Editing a minibinder against a phage head-tail adapter protein

The binder covers a largely helical face of a phage head-tail adapter protein from Macrococcus, where a hydrophobic strip runs between charged patches, next to a tyrosine-bearing loop. The 71-residue binder lays two helices across this surface. All structures, and every gain, loss or tie described here, are computed rather than measured.

Target sequence: MNPLEVRTINQWPDSKVVDDTKLQMLIEVYRGIAQDECNDQFIDGYEPMGVKKFIAYSINLHGEELFTSKSMGSVSYSYSDIPKSITNYLSPYMKMRW

Starting binder: MPSTIAVRIQNMIAKLQEIFENAKKEIEKKEKGGDGKKEEKKEKIEELEEIFKIAKSIAASYAERAMERMM

Here is the predicted structure of the unmutated complex.
């Protein structure tokens, strides 16, 4: 999954400027979370659409502070429980842990 | 496999480290191209370090919450 796909899924306007390196790091984090939640492995560029939606929408939950070129002090950037409306995109891909 | 999440977090951090190092090399390469402002180079690297720390913090927070759900 690449930064263009994040922008496309979230329908971001061309005026929304976000650094591709920031997006690449966030994609890796949320792909890793999806892999743990699903007990599976997703290959870069071959993620199922539901996994791509989970990644993109999870990134979009962060405020615009994350995407500015300057940090404005200590903004809390920790994993919070993602709404079921977003985590449900993973349900078809969840595998049993044996 | 009590270490499955630990292995996945380690793999995420390794990929984040690779992205960080590649981006840092690109910043240093462009600054050698004669832009002439070392202050801009330093600011870009500091911003890159900050997003790297944020990404790692998200991964660590997920791991902590996932372990709590196992209890």
């Amino acid at each position: 999954m690449n930064p263009l796909e994040v922008r496309t899924i979230n329908q971001w306007p061309d005026s929304k400027v976000v650094d591709d390196t920031k997006l690449q790091m966030l994609i890796e984090v949320y792909r890793g979370i999806a892999q743990d939640e699903c007990n599976d492995q997703f290959i870069d560029g071959y993620e199922p659409m539901g996994v791509k939606k989970f990644i993109a929408y999870s990134i979009n939950l962060h405020g615009e502070e994350l995407f500015t070129s300057k940090s404005m002090g200590s903004v809390s950037y920790s994993y919070s429980d993602i709404p079921k409306s977003i985590t449900n995109y993973l349900s078809p891909y969840m595998k049993m842990r044996w | 496999m009590p270490s499955t999440i630990a292995v996945r977090i380690q793999n995420m951090i390794a990929k984040l480290q690779e992205i960080f190092e590649n981006a840092k090399k690109e910043i240093e390469k462009k600054e050698k191209g004669g832009d002439g402002k070392k202050e801009e180079k330093k600011e870009k690297i500091e911003e890159l370090e900050e997003i790297f720390k944020i990404a790692k913090s998200i991964a660590a927070s997920y791991a902590e919450r996932a372990m709590e759900r196992m209890m």

Edits are always to the binder, and the residues they touch are the target's. The starting design is the first running best.

1. The edits are L16I, I51E, F52N and S57D. Binder Leu16, Ile51 and Phe52 meet at target Met25, while Ser57 grazes Tyr77. Versus the running best, the variant is predicted to bind about equally well, and is not kept. Ile16 and Asn52 still touch Met25, and Asp57 rests on Tyr77. Glu51 leaves Met25 and sits near the like-charged target Asp19, a cost that new packing nearby may offset.

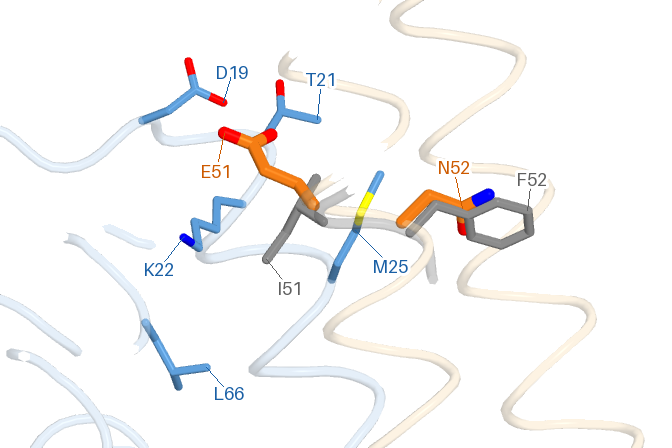
I51E and F52N near target Asp19, Lys22 and Met25, with old side chains gray, new ones orange and target residues blue. Only one of the repeated predictions is pictured each time, with dashes for its possible hydrogen bonds; the text goes by what most predictions agree on, which may be fewer bonds.

2. R8S, I19S and E47D shorten three side chains. Binder Arg8 pairs with Asp36 and hydrogen-bonds to Asn39 and the Gln35 backbone; Ile19 covers Gln24, Met25 and Glu28; Glu47 pairs with Lys22. The variant is predicted to bind less tightly than the running best. Ser8 reaches only Asp36, Ser19 hardly meets the target, and Asp47 switches its salt bridge to Lys70. Both lost polar bonds and lost packing plausibly contribute.

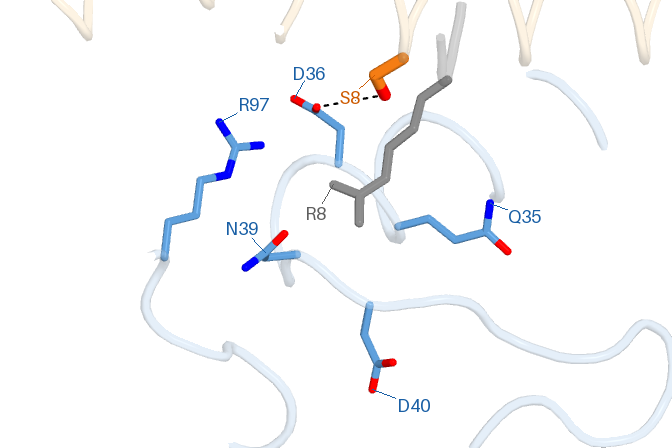
R8S beside target Gln35, Asp36 and Asn39.

3. This variant carries L16V, F20W, E47Y and R65H. Binder Leu16 and Phe20 touch Met25, while Glu47 and Arg65 form salt bridges with Lys22 and Asp81. Predicted affinity is maintained, and the running best stays. Val16 and Trp20 still reach Met25, Tyr47 hydrogen-bonds to Lys22, and His65 lies on Tyr79. Both salt bridges appear replaceable in this combination.

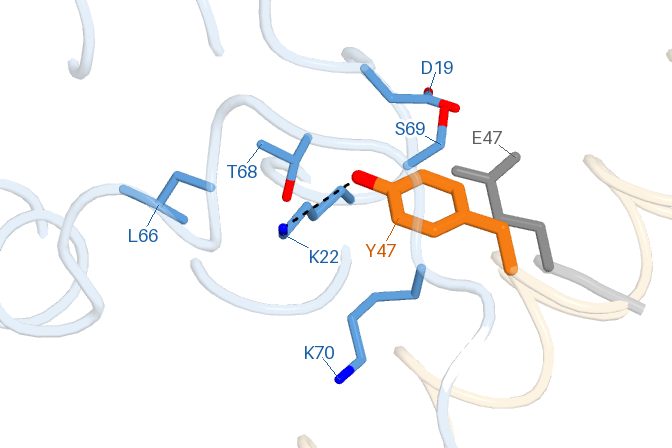
E47Y among target Asp19, Lys22, Ser69 and Lys70.

4. The binder is altered by F20L, E47R and Y62H. Its Phe20 touches Met25, Glu47 pairs with Lys22, and Tyr62 lies against Ile33 and Tyr79 while hydrogen-bonding to Asp36 and Glu37. The modelled grip is greatly loosened. Leu20 keeps its contact, but the shorter His62 loses Tyr79 and the Glu37 bond. Arg47 cannot pair with a lysine, a second likely cost.

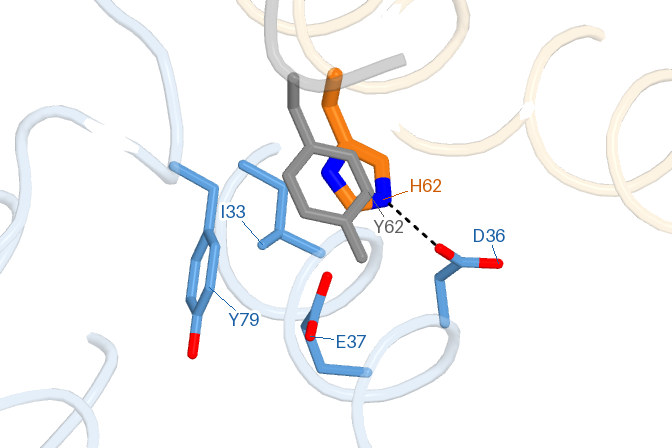
Y62H with target Ile33, Asp36, Glu37 and Tyr79.

5. R8E, I19Q, F52M and A66V come together. Binder Arg8 pairs with Asp36, Ile19 and Phe52 touch Met25, and Ala66 skims Asp36. Modeling suggests that the binder loses affinity. Glu8 puts a negative charge beside Asp36, Gln19 packs only on Glu28, and Met52 and Val66 make glancing contact. Repulsion and thinner cover over Met25 are reasonable explanations.

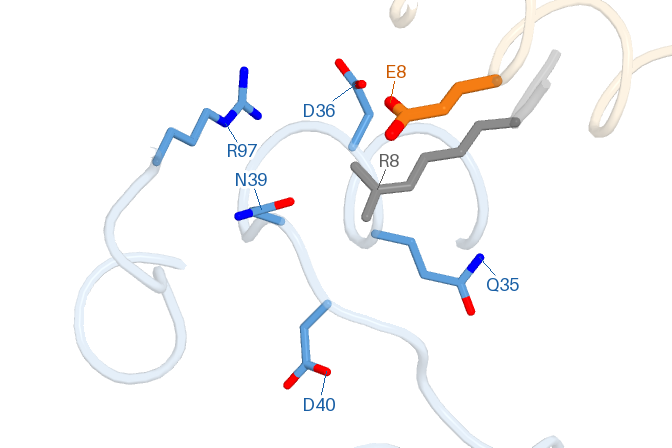
R8E near target Asp36, Asn39 and Arg97.

6. The edits are L16F, E47P and F52Q. Binder Leu16 rests on Met25 and Val29, Glu47 on Lys22, and Phe52 on Met25. Versus the running best, predicted binding is far worse. The variant cannot be placed reliably, so its contacts are unknown. Proline may disrupt the second helix, and phenylalanine may crowd position 16.

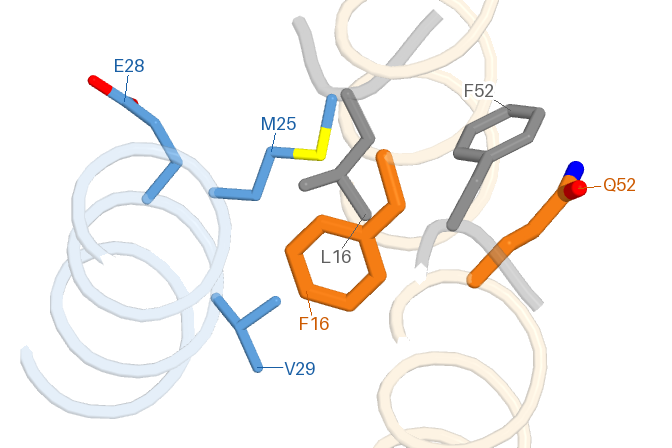
L16F and F52Q with target Met25, Glu28 and Val29.

7. This variant combines A23V, I51T, F52I and R65Y. Binder Ala23 brushes Thr21, Ile51 touches Lys22 and Met25, Phe52 touches Met25, and Arg65 meets Tyr79 and Asp81. It is expected to bind about as tightly as the running best, and is set aside. Val23 reaches Thr21, Thr51 and Ile52 preserve the old contacts, and Tyr65 lies on Tyr79 and Ser80. Smaller branched side chains seem adequate at 51 and 52.

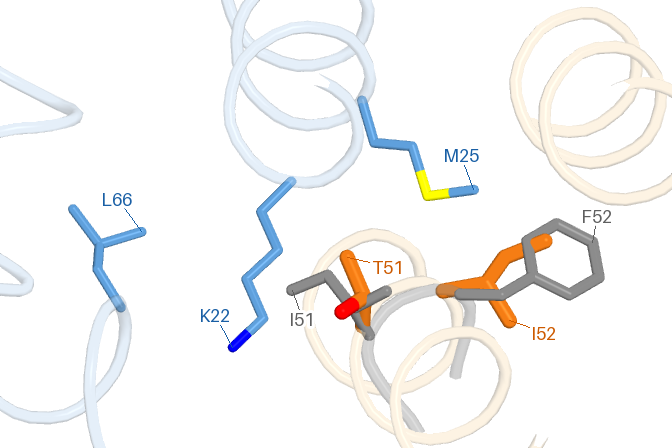
I51T and F52I beside target Lys22 and Met25.

8. The edits are A6K, E46S and I51V. Of the old residues, only Ile51 steadily touches the target, at Lys22 and Met25. Predicted affinity increases, and this becomes the running best. Val51 retains both partners, binder Ala23 and Leu48 settle on Thr21, and Lys6 and Ser46 make no lasting contact. Trimming position 51 may let the helices sit closer, though the other edits could contribute.

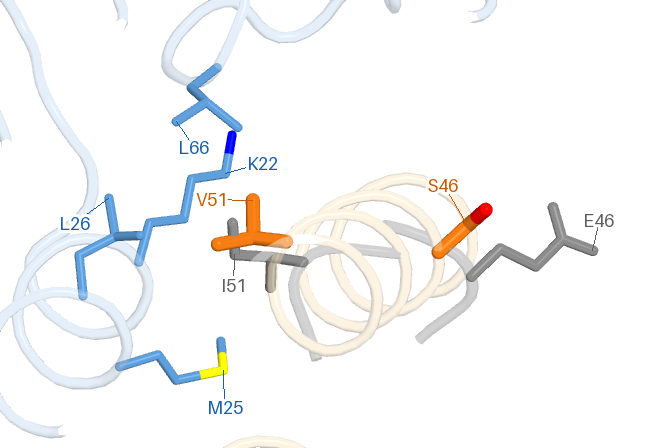
I51V and E46S, shown with target Lys22, Met25 and Leu26.

9. The binder is altered by L16A, I19V, E43R and K44Q. Its Leu16 and Ile19 both touch Met25 and Glu28, Lys44 pairs with target Asp19, and Glu43 has no steady partner. The computed grip tightens, and all four edits carry forward. Ala16 and Val19 stay on Met25 but release Glu28, and binder Met12 gains Ile33. Neither Arg43 nor Gln44 holds a contact. Less bulk may seat the first helix better, although no edit is tested alone.

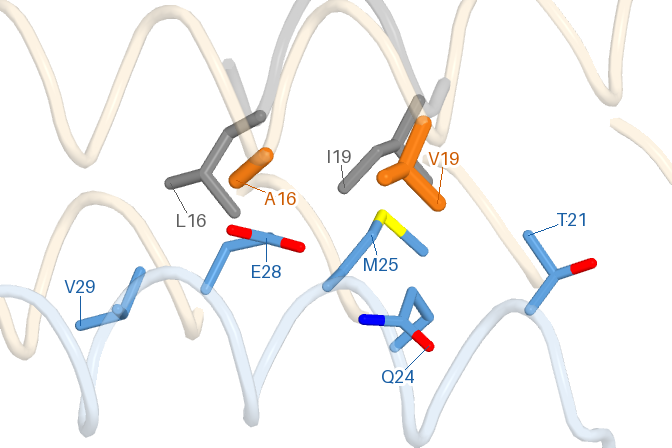
I19V and L16A over target Gln24, Met25, Glu28 and Val29.

10. This variant carries R8V, A55I and I58M. Binder Arg8 bonds to Asp36 and Asn39, Ala55 skims Met25, Leu26 and Val29, and Ile58 lies among Val29, Tyr30, His62 and Tyr77. Modeling suggests a large loss of affinity. Val8 cannot form the polar bonds, and Met58 shifts to Leu26 and Tyr30. Ile55 presses on the residues alanine only skimmed, perhaps wedging the helix away, since binder Leu48 loses Lys22 and Met25.

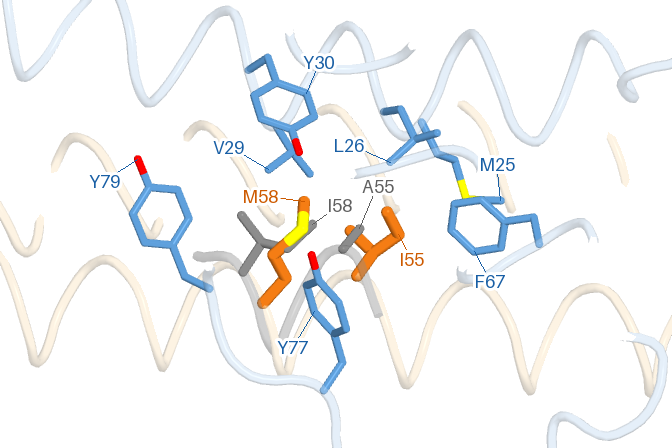
I58M and A55I against target Met25, Leu26, Val29 and Tyr30.

11. The edits are Y62M, R65N and R69K. Binder Tyr62 hydrogen-bonds to Asp36 and Glu37, Arg65 touches Ser80, and Arg69 pairs with Glu37. Versus the running best, the variant is predicted to bind worse. Lys69 preserves the salt bridge and Asn65 rests on Tyr79. Met62 still packs on Ile33 and Asp36 but has no hydroxyl to bond with the acids, the likeliest cost.

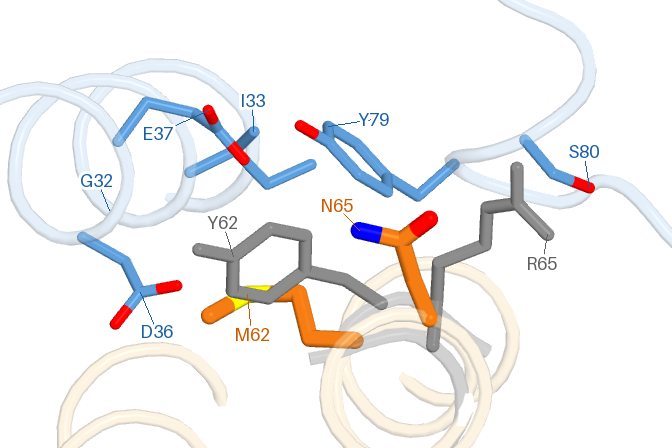
Y62M and R65N near target Asp36, Glu37, Tyr79 and Ser80.

12. I5K, L48A, F52W and S61T are combined. Binder Ile5 touches Asp36, Leu48 spans Thr21, Lys22 and Met25, Phe52 touches Met25, and Ser61 hydrogen-bonds to Ser78 and the Tyr79 backbone. The variant is expected to bind less tightly than the running best. Lys5 gains a salt bridge with Asp36, but Ala48 and Trp52 scarcely reach Met25. Thr61 loses both hydrogen bonds, possibly because its methyl group misaligns the hydroxyl.

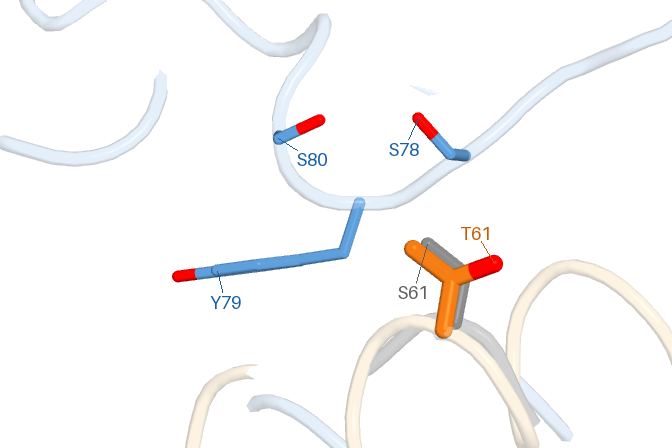
S61T beside target Ser78, Tyr79 and Ser80.

13. The edits are K15L, A16K, V19D and F52K. Binder Lys15 lies on Glu28, and the other three residues surround Met25. Predicted affinity falls sharply. No trustworthy bound arrangement emerges, so there are no new contacts to read. Crowding several charges around a hydrophobic methionine is a plausible cause, because burying them strips away their water.

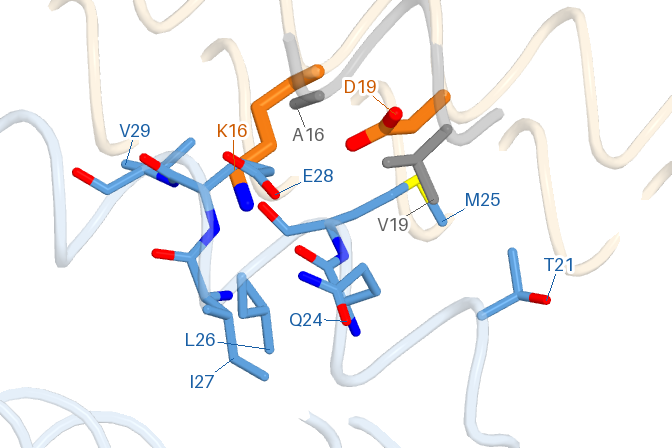
A16K and V19D, laid onto the earlier design's pose, with target Gln24, Met25 and Glu28.

14. The binder is altered by A23F, F52D and A55L. Its Ala23 touches Thr21, Phe52 touches Met25, and Ala55 lightly meets Met25, Leu26 and Val29. The modelled grip becomes much looser. Phe23 stays on Thr21, Asp52 nearly leaves Met25, and Leu55 packs against all of alanine's neighbors. As in variant 10, bulk at 55 coincides with binder Leu48 losing Met25, which suggests crowding; the charge at 52 may also hurt.

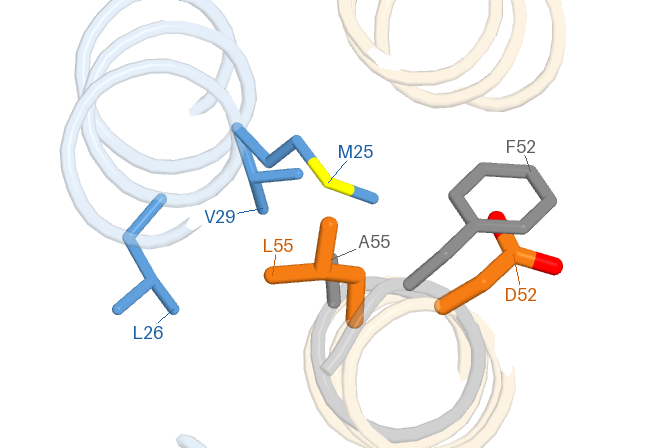
A55L and F52D with target Met25, Leu26 and Val29.

15. This variant carries M1S, T4L and L48N. Binder Met1 and Thr4 have no steady partners, while Leu48 covers Thr21, Lys22 and Met25. Modeling suggests that the binder gains affinity, making this the running best. Asn48 keeps Thr21 and hydrogen-bonds to Lys22, Leu4 grazes Asn39, and Ser1 stays free. An amide may suit this polar edge better than leucine, though its effect is not isolated.

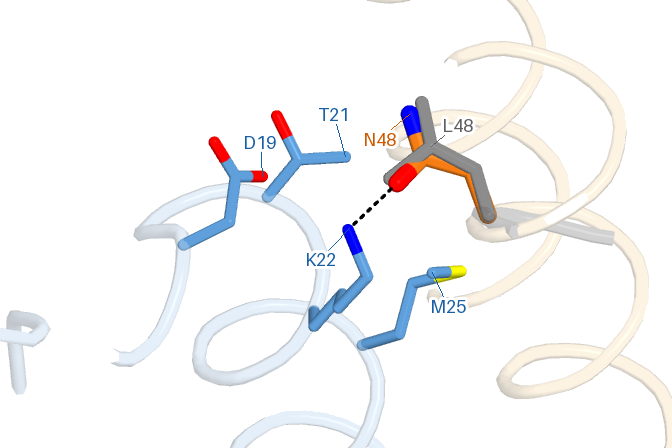
L48N near target Thr21, Lys22 and Met25.

16. V7R, I27L and E40D change binder residues that have no lasting target contact. Versus the running best, predicted binding is about equal, and the edits are dropped. The replacements also stay clear of the target, which probably explains the tie.

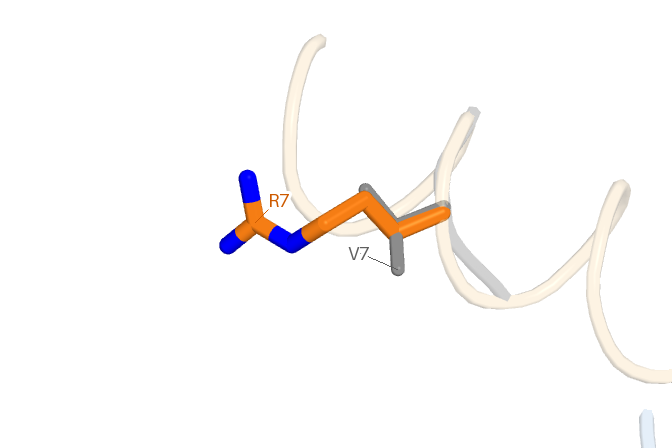
V7R, with no target residue close enough to draw.

17. The edits are F20T, E47L and F52M. Binder Phe20 brushes Met25, Glu47 pairs with Lys22, and Phe52 rests on Met25. The variant is predicted to bind far less tightly than the running best. Thr20 and Met52 leave the interface, Leu47 lies against target Asp19 and Lys22, and binder Asn48 loses its hydrogen bond. Lys22 thus loses its polar partners while Met25 loses cover, and both probably matter.

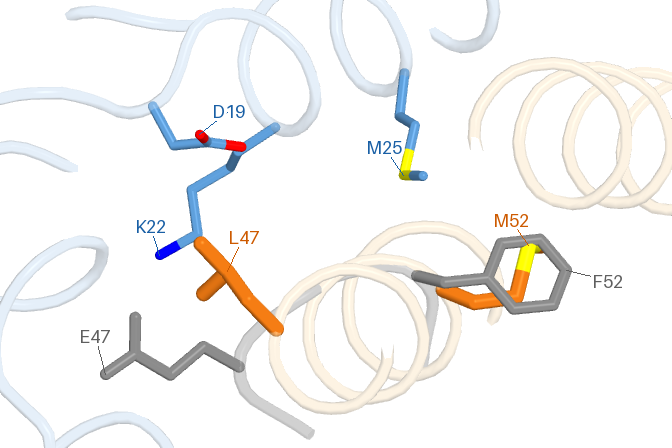
E47L and F52M with target Asp19, Lys22 and Met25.

18. V51L, A59M and R65Q are combined. Binder Val51 touches Lys22 and Met25, Ala59 skims Val29, and Arg65 lies on Tyr79 and Ser80. Computed affinity decreases greatly. Leu51 extends to Leu26 and target Leu66, Met59 presses on Val29, and Gln65 keeps the old partners. Meanwhile, binder Met12, Lys15 and Ala16 each lose contact, suggesting that bulk on the second helix lifts the first.

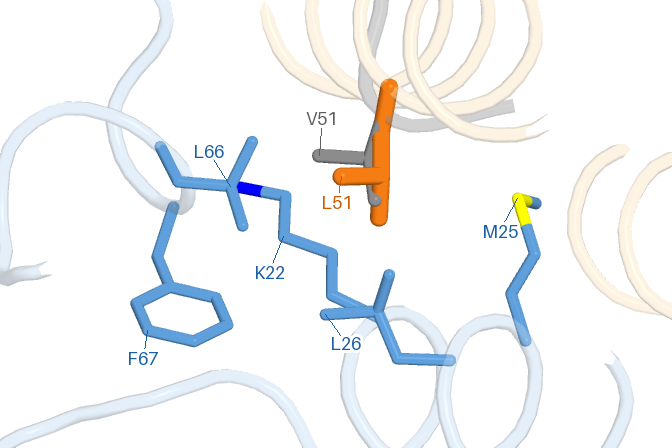
V51L among target Lys22, Met25, Leu26 and Leu66.

The best design overall is variant 15, which also carries the edits of variants 8 and 9. Its predicted binding is far better than the start's, and its interface is modelled with confidence.

Final binder: SPSLIKVRIQNMIAKAQEVFENAKKEIEKKEKGGDGKKEEKKRQISENEEVFKIAKSIAASYAERAMERMM

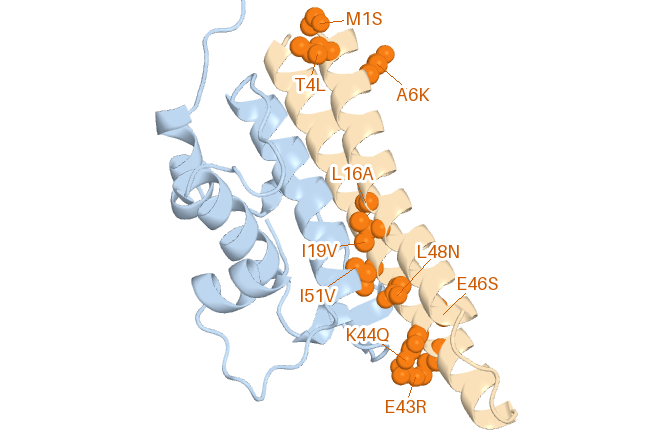
The final complex, with the target pale blue, the binder pale orange and side chains that differ from the start as orange spheres.

Along the target's hydrophobic strip, from Met25 to Ile33, the predictions favor compact nonpolar side chains: binder Ala16, Val19 and Val51, with alanine retained at 55 and 59. Binder Met12, Phe52 and Ile58 complete the cover, though 52 accepts some smaller neutral residues.

At the acidic patch of target Asp36 and Glu37, they favor binder Arg8 and Tyr62, with a positive charge alongside at 69. Every variant replacing Arg8 or Tyr62 fares worse, always in company with other edits. Target Lys22 is best served by polar partners, binder Glu47 and Asn48, and the loop at target Ser78 and Tyr79 by binder Ser61.

The predictions argue against added bulk at binder positions 16, 51, 55 and 59, clustered charges over target Met25, an acid at binder position 8, and proline, arginine or leucine at 47. On this surface, a close fit appears to count for more than larger side chains with extra contacts.